# Nanobody design against Immunity protein 8

The target was Immunity protein 8, a bacterial protein.

Target sequence: MNKLDIKGIDFGSENLEIYTPEVSGNFCVWLNLTIGLENIDGGHLFQVGICTTSWLEHQTLAKDFYIPRHMIIVNGFDYKLIKSTIDEIISSAERPTWEQSLQVLCRFFSWEYEDYQS

Starting nanobody: QVQLVESGGGLVQAGGSLRLSCAASGRTEFLQYMGWFRQAQGKEREFVATISVYDGKTYYTNSVKGRFTISRDDATNTVYLQMNSLKPEDTAIYYCAARTAYYDDSPTDEKYYAYWGQGTQVTVSS

A model of the two together, with the target as the first chain:
Amino acid sequence: MNKLDIKGIDFGSENLEIYTPEVSGNFCVWLNLTIGLENIDGGHLFQVGICTTSWLEHQTLAKDFYIPRHMIIVNGFDYKLIKSTIDEIISSAERPTWEQSLQVLCRFFSWEYEDYQS
Amino acid sequence: QVQLVESGGGLVQAGGSLRLSCAASGRTEFLQYMGWFRQAQGKEREFVATISVYDGKTYYTNSVKGRFTISRDDATNTVYLQMNSLKPEDTAIYYCAARTAYYDDSPTDEKYYAYWGQGTQVTVSS
């Protein structure tokens, strides 16, 4: 098993640990994740949406449907909960090779490359 | 990740018009708002206008309502600021900005905008 490591989480240039939006019922925030192999420098960029049910309702009122991809649905912005949830997903994606882990990660997170070729 | 390139600044007489453009490139599919801020010499940067990428709702600071119009071309990821009836107090460096967060409360607060252009000077003479 190759261990995965999260190299970074950010919201552009903002520090997520001190960032807390006042609106708990209606938001969608896309986070940047850098994920790679433990003890090896670097990683790949992924994105995941942190969205509330109220935000999703707004989307479906506008277009009658919304097909969510790569989203974690929450009740409010709680960095500790969000971080632990992302950590659980990453741990569940650990496989014997990076390519196998990547296939699992892409079920949850939007990967920066549509087609990856080594 | 996201690069913003501004154009359209310059010198214009009071009462005139100017159109600013900002093209976004890179990983733009997750942007939620694109907008404009400005900074006059000796003052803090202030919000001007922003547009939601999802529903097209627009927001303006009070001093530009009725004179400025923000719009977006979805196909090119480009936002425009049409500035009409320009006044000397509109003189400033105008910055394009973008954010990947949607909140109801603060589409006007610059601290939630993660991506910024280099700025373009707009000078309105009497």

The site on the target centered on the strand from F27 to W30, flanked by loops carrying F11, Y19 and R69 and a helix carrying W55 and H58. Numbering ran sequentially along each chain, without an antibody scheme. All structures and binding changes here were computational predictions, not experimental observations.

## 1. Y103E and D105Y

In the nanobody's CDR3, Y103 hydrogen-bonded to target Y19 and lay against Y19, P21, F27 and V29, while binder D105 touched target V23. Together, Y103E and D105Y were computed to be unfavorable. The mutant could not be placed reliably. Putting a charge on a largely nonpolar patch may have been costly, though the changes were not separated.

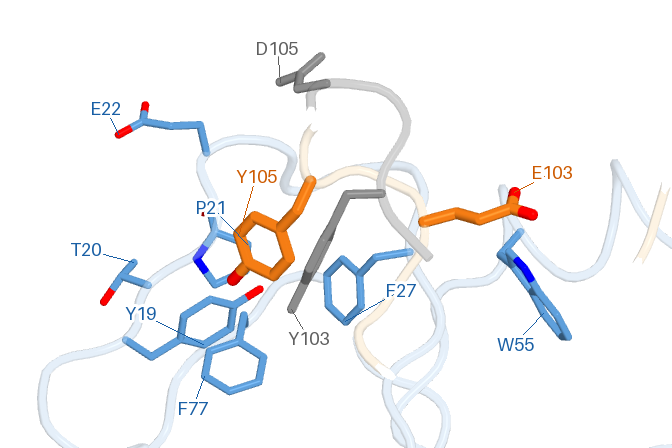
Y103E and D105Y are overlaid on the earlier pose near target Y19, P21 and F27, with old side chains gray, new ones orange and target residues blue. In every panel, a dashed line is a polar contact in that particular model; the text counts only contacts that most of the models share.

## 2. Y103E and D105E

This mutant again replaced the ring lying on target Y19 and F27 through Y103E, while D105E lengthened the acid beside target V23. The calculation disfavored the pair. No dependable structure emerged, but the change shared with the previous mutant cast suspicion on glutamate at 103.

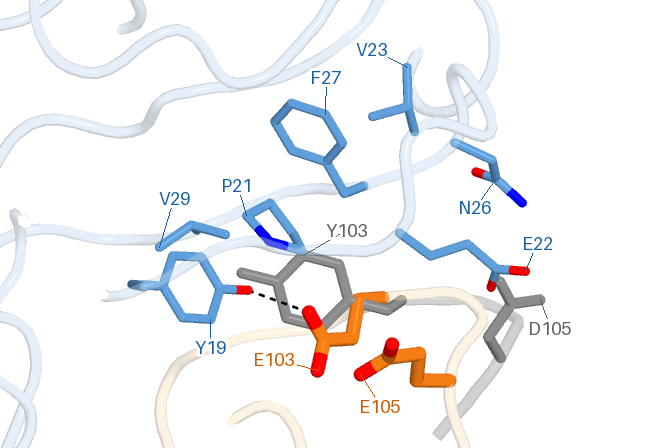
Y103E and D105E are shown with target Y19, P21, V23 and F27.

## 3. K111L

K111L removed the positive charge from a CDR3 lysine that only grazed target E14. It was predicted to destabilize the complex. The binding geometry was uncertain, so lost attraction to that glutamate remained only a possible cause.

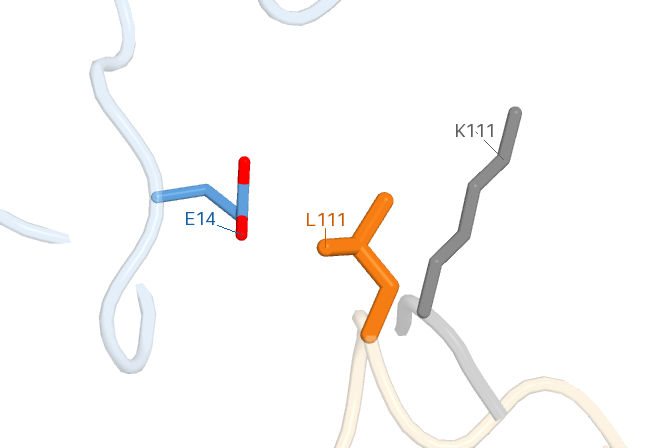
K111L is shown beside target E14.

## 4. A101P

A101P put proline in place of the CDR3 alanine nestled against target F11 and V29. The change was expected to reduce affinity, and its contacts could not be assigned. Binder T100 and Y102 had formed backbone hydrogen bonds with target W30 and C28, and a rigid proline between them may have distorted that pairing.

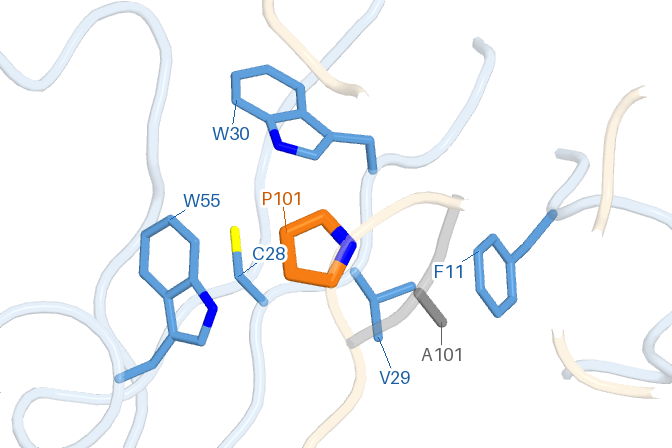
A101P appears with target F11, C28, V29 and W30.

## 5. D55S

In CDR2, D55S swapped an aspartate that brushed target H58 for a small neutral residue. This mutant was disfavored by the calculation. It had no trustworthy pose, and the faint original contact did not explain the result.

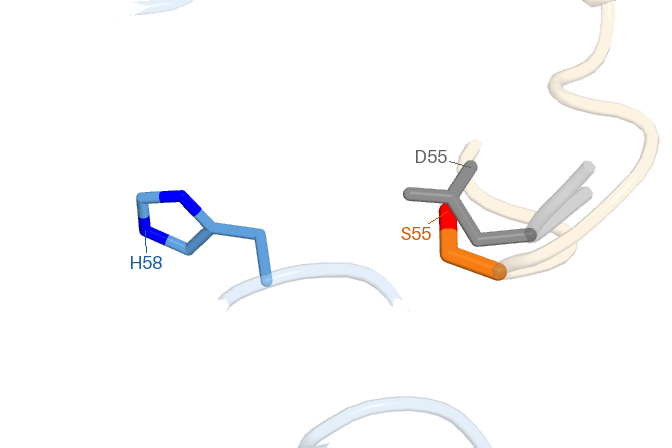
D55S is shown beside target H58.

## 6. Y103W and D105L

Y103W enlarged the CDR3 ring on target Y19, P21, F27 and V29, and D105L set a nonpolar residue by target V23. The combination was computed to be unfavorable. Its placement was unresolved; tryptophan may have been too bulky, but the leucine could also have been responsible.

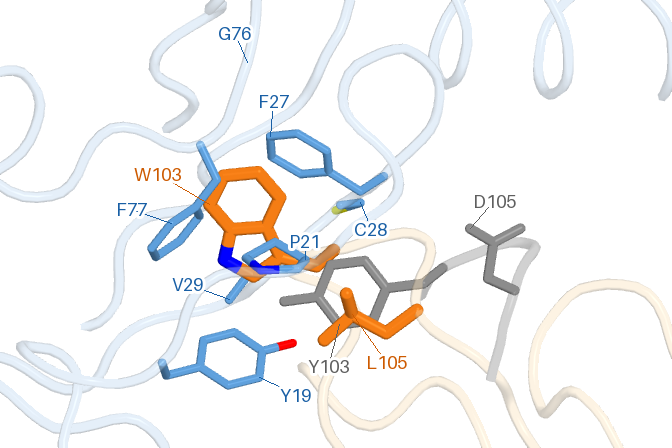
Y103W and D105L are overlaid on the earlier pose near target Y19, P21, F27 and V29.

## 7. F30I and Y102H

F30I replaced a CDR1 ring resting on target W30, Q47 and S110. Y102H altered the CDR3 residue that leaned on target W55 and paired with the backbone of C28. The two were predicted to destabilize the complex, leaving the starting design as the running best. Poorer packing on the target's tryptophans was plausible, but no reliable model was available to show it.

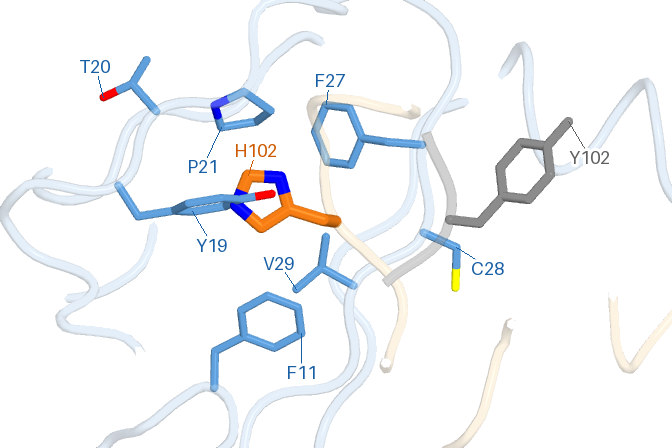
Y102H is overlaid on the earlier pose near target F27, C28 and V29.

## 8. Y103L and Y112L

Two CDR3 tyrosines became leucine. Both had touched target Y19, with binder Y103 also hydrogen-bonding to it and covering target P21, F27 and V29. The calculation favored this mutant, which became the running best.

Binder L103 still met target Y19, F27 and V29, and binder L112 reached target F11, E14 and Y19. The hydrogen bond disappeared, as did binder F30's contact with target S110. The leucines may have fitted this mostly nonpolar surface better, though neither could be credited alone.

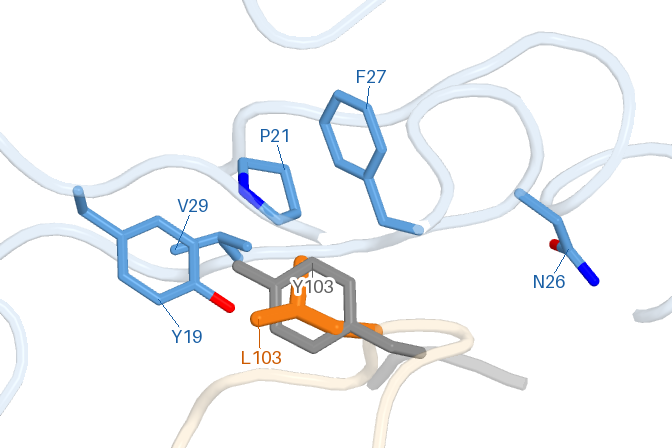
Y103L is shown with target Y19, P21, F27 and V29.

## 9. Y115G

Y115G removed a CDR3 side chain that skimmed target N32 and Q47. The change was computed to be about neutral and was not kept. The glycine made no lasting contact, and binder L103 lost touch with target F27. The tyrosine apparently contributed little to the interface.

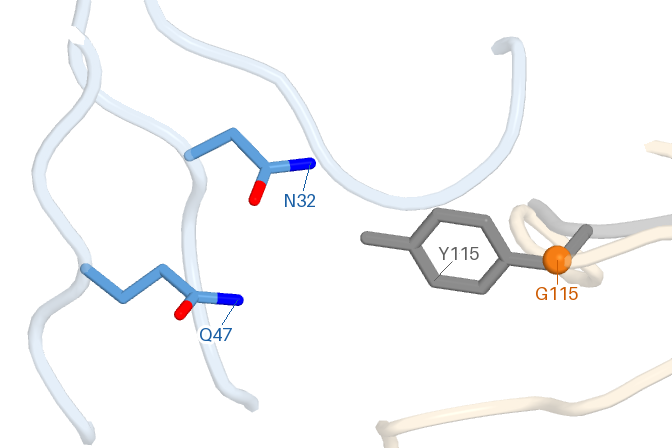
Y115G appears with target N32 and Q47.

## 10. F30M and Y54M

Methionine replaced both CDR1 F30, which lay on target W30 and Q47, and CDR2 Y54, which in the running best touched target H58 and Q59. The pair was predicted to stabilize the complex and was carried forward.

Binder M30 kept the same partners, while binder M54 retained only target Q59. Binder E29 gained a salt bridge to target R69, and binder Q32 met target C28. Against that, binder R27 approached the like-charged target R69, binder T100 lost a hydrogen bond to target W30, and binder L103 slipped off target F27. The benefit may have come from CDR1 resettling, but neither change was isolated.

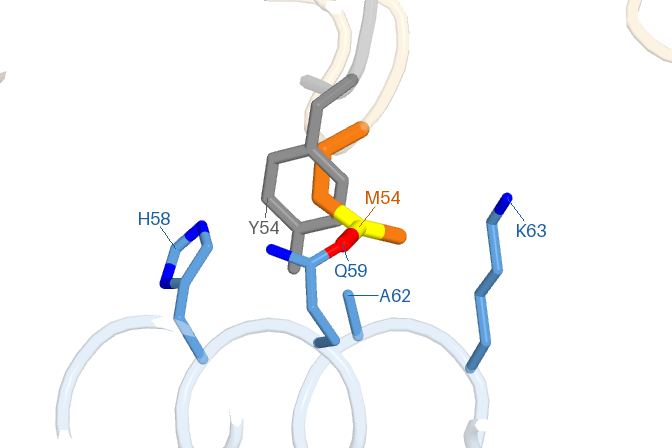
Y54M is shown with target H58, Q59, A62 and K63.

## 11. L103Q

L103Q introduced a polar amide where the CDR3 leucine now lightly touched target F11, Y19, N26, F27 and V29. It was expected to reduce affinity. Glutamine hydrogen-bonded to target Y19 and lay against Y19 and P21, but binder L112 lost its hold on target F11 and Y19. The new bond probably did not repay the lost nonpolar packing nearby.

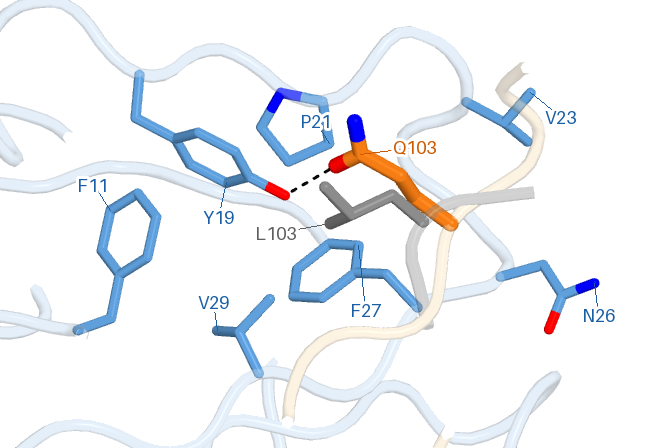
L103Q appears among target F11, Y19, P21 and F27.

## 12. D104E

D104E lengthened a CDR3 acid in marginal contact with target V23 and N26. Predicted affinity was essentially unchanged, and the running best stood. Glutamate hydrogen-bonded to target S24 and N26, but such bonds may merely have replaced those made with water.

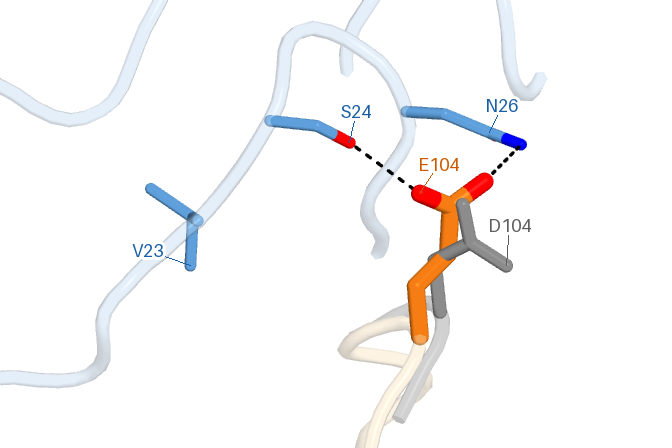
D104E is shown with target V23, S24 and N26.

## 13. L103F and K111W

L103F enlarged the leucine sitting loosely by target F11, Y19 and F27, and K111W replaced the CDR3 lysine that now had a backbone hydrogen bond to target S13. The calculation strongly disfavored this mutant and gave no credible binding arrangement. Crowding by the rings or loss of the lysine's charge could have contributed.

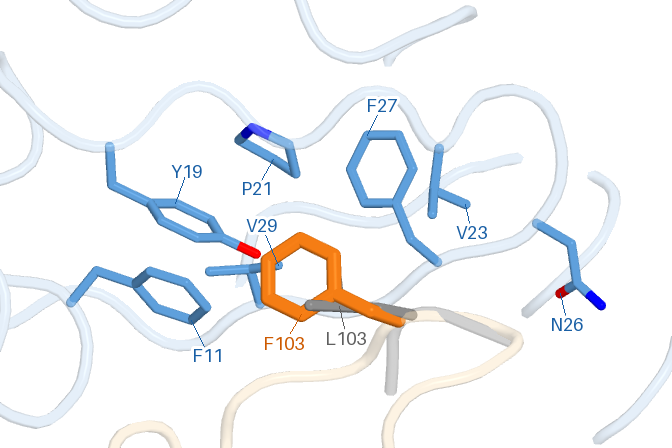
L103F is overlaid on the earlier pose near target F11, Y19, F27 and V29.

## 14. R27N and Y102D

R27N replaced a CDR1 arginine that sat near target R69, hydrogen-bonded to target S110 and formed a salt bridge with target E114. Y102D put an acid where the CDR3 tyrosine touched target N26 and W55 and paired with C28. The mutant was computed to be highly unfavorable. Its contacts were undetermined, but losing the salt bridge, the aromatic packing or both likely outweighed any relief of repulsion.

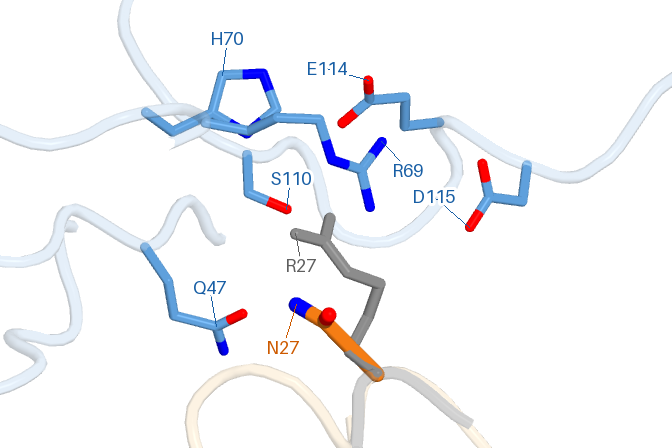
R27N is overlaid on the earlier pose near target R69, H70, S110 and E114.

## 15. A114Y

A114Y placed a large ring at a CDR3 alanine that touched target G12. This change was expected to enhance affinity and joined the running best. Tyrosine kept that contact and extended to target N32, while binder R27 gained hydrogen bonds to target H70 and the backbone of R69. The ring probably covered surface that alanine could not reach.

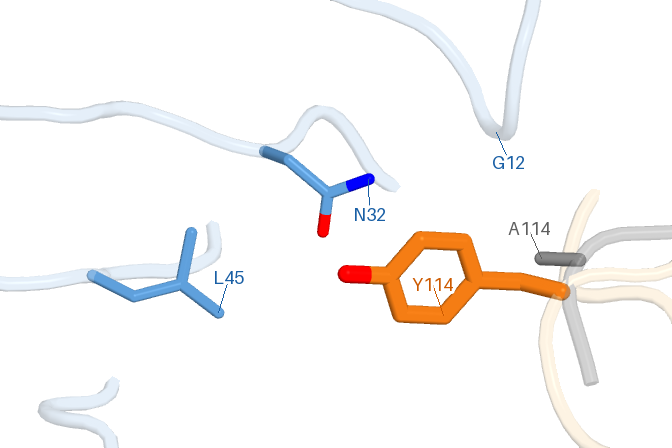
A114Y is shown with target G12, N32 and L45.

## 16. M54Y

M54Y returned tyrosine to CDR2, where methionine now rested on target W55 and H58. The change was computed to be favorable and was kept. Tyrosine preserved both contacts and added a hydrogen bond to target N26, a likely source of the gain. This hinted that Y54M had not driven the benefit in mutant 10, although the surrounding sequence differed.

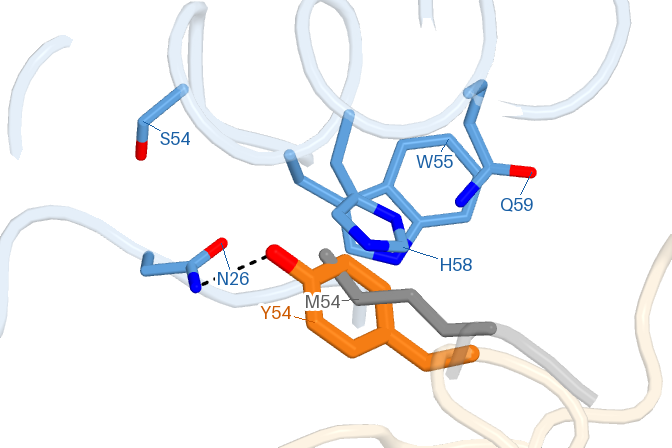
M54Y appears with target N26, W55 and H58.

## The final design and what the target favored

Mutant 16 was the overall best, differing from the start by F30M, Y103L, Y112L and A114Y. The calculation strongly favored it over the starting nanobody, with moderate confidence in the modelled interface.

Final sequence: QVQLVESGGGLVQAGGSLRLSCAASGRTEMLQYMGWFRQAQGKEREFVATISVYDGKTYYTNSVKGRFTISRDDATNTVYLQMNSLKPEDTAIYYCAARTAYLDDSPTDEKLYYYWGQGTQVTVSS

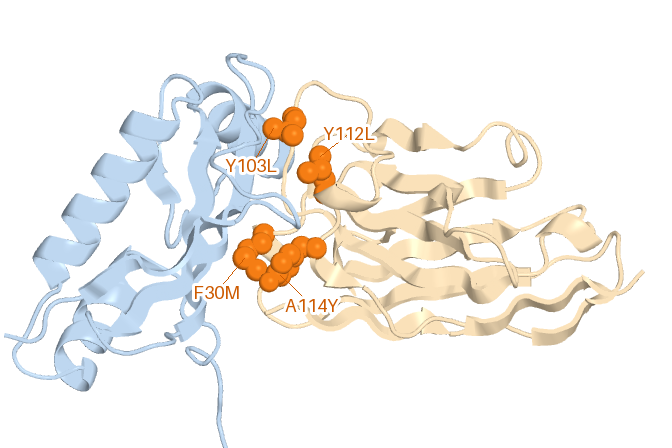
The final complex is shown with the target pale blue, the binder pale orange and side chains that differ from the start as orange spheres.

The predictions favored a CDR3 that paired backbone to backbone with target W30 and C28 through binder T100 and Y102, with a small alanine between them and the tyrosine ring on target W55. Leucines at binder 103 and 112, favored as a pair, suited the nonpolar surface around target F11, and lysine at binder 111 suited target S13 and E14.

Around this core, tyrosine was individually favored at binder 114, against target G12 and N32, and at binder 54, against target N26, W55 and H58. In CDR1, the favored design set nonpolar M30 on target W30 and Q47, acidic E29 by target R69, and R27 within hydrogen-bonding reach of target H70 and S110.

The predictions argued against proline at binder 101, glutamine at 103, leucine at 111 and serine at 55. On evidence from paired changes only, they also disfavored glutamate, tryptophan or phenylalanine at 103 and replacement of binder R27 or Y102. Extra hydrogen bonds alone did not ensure higher predicted affinity, particularly when nearby nonpolar packing was lost.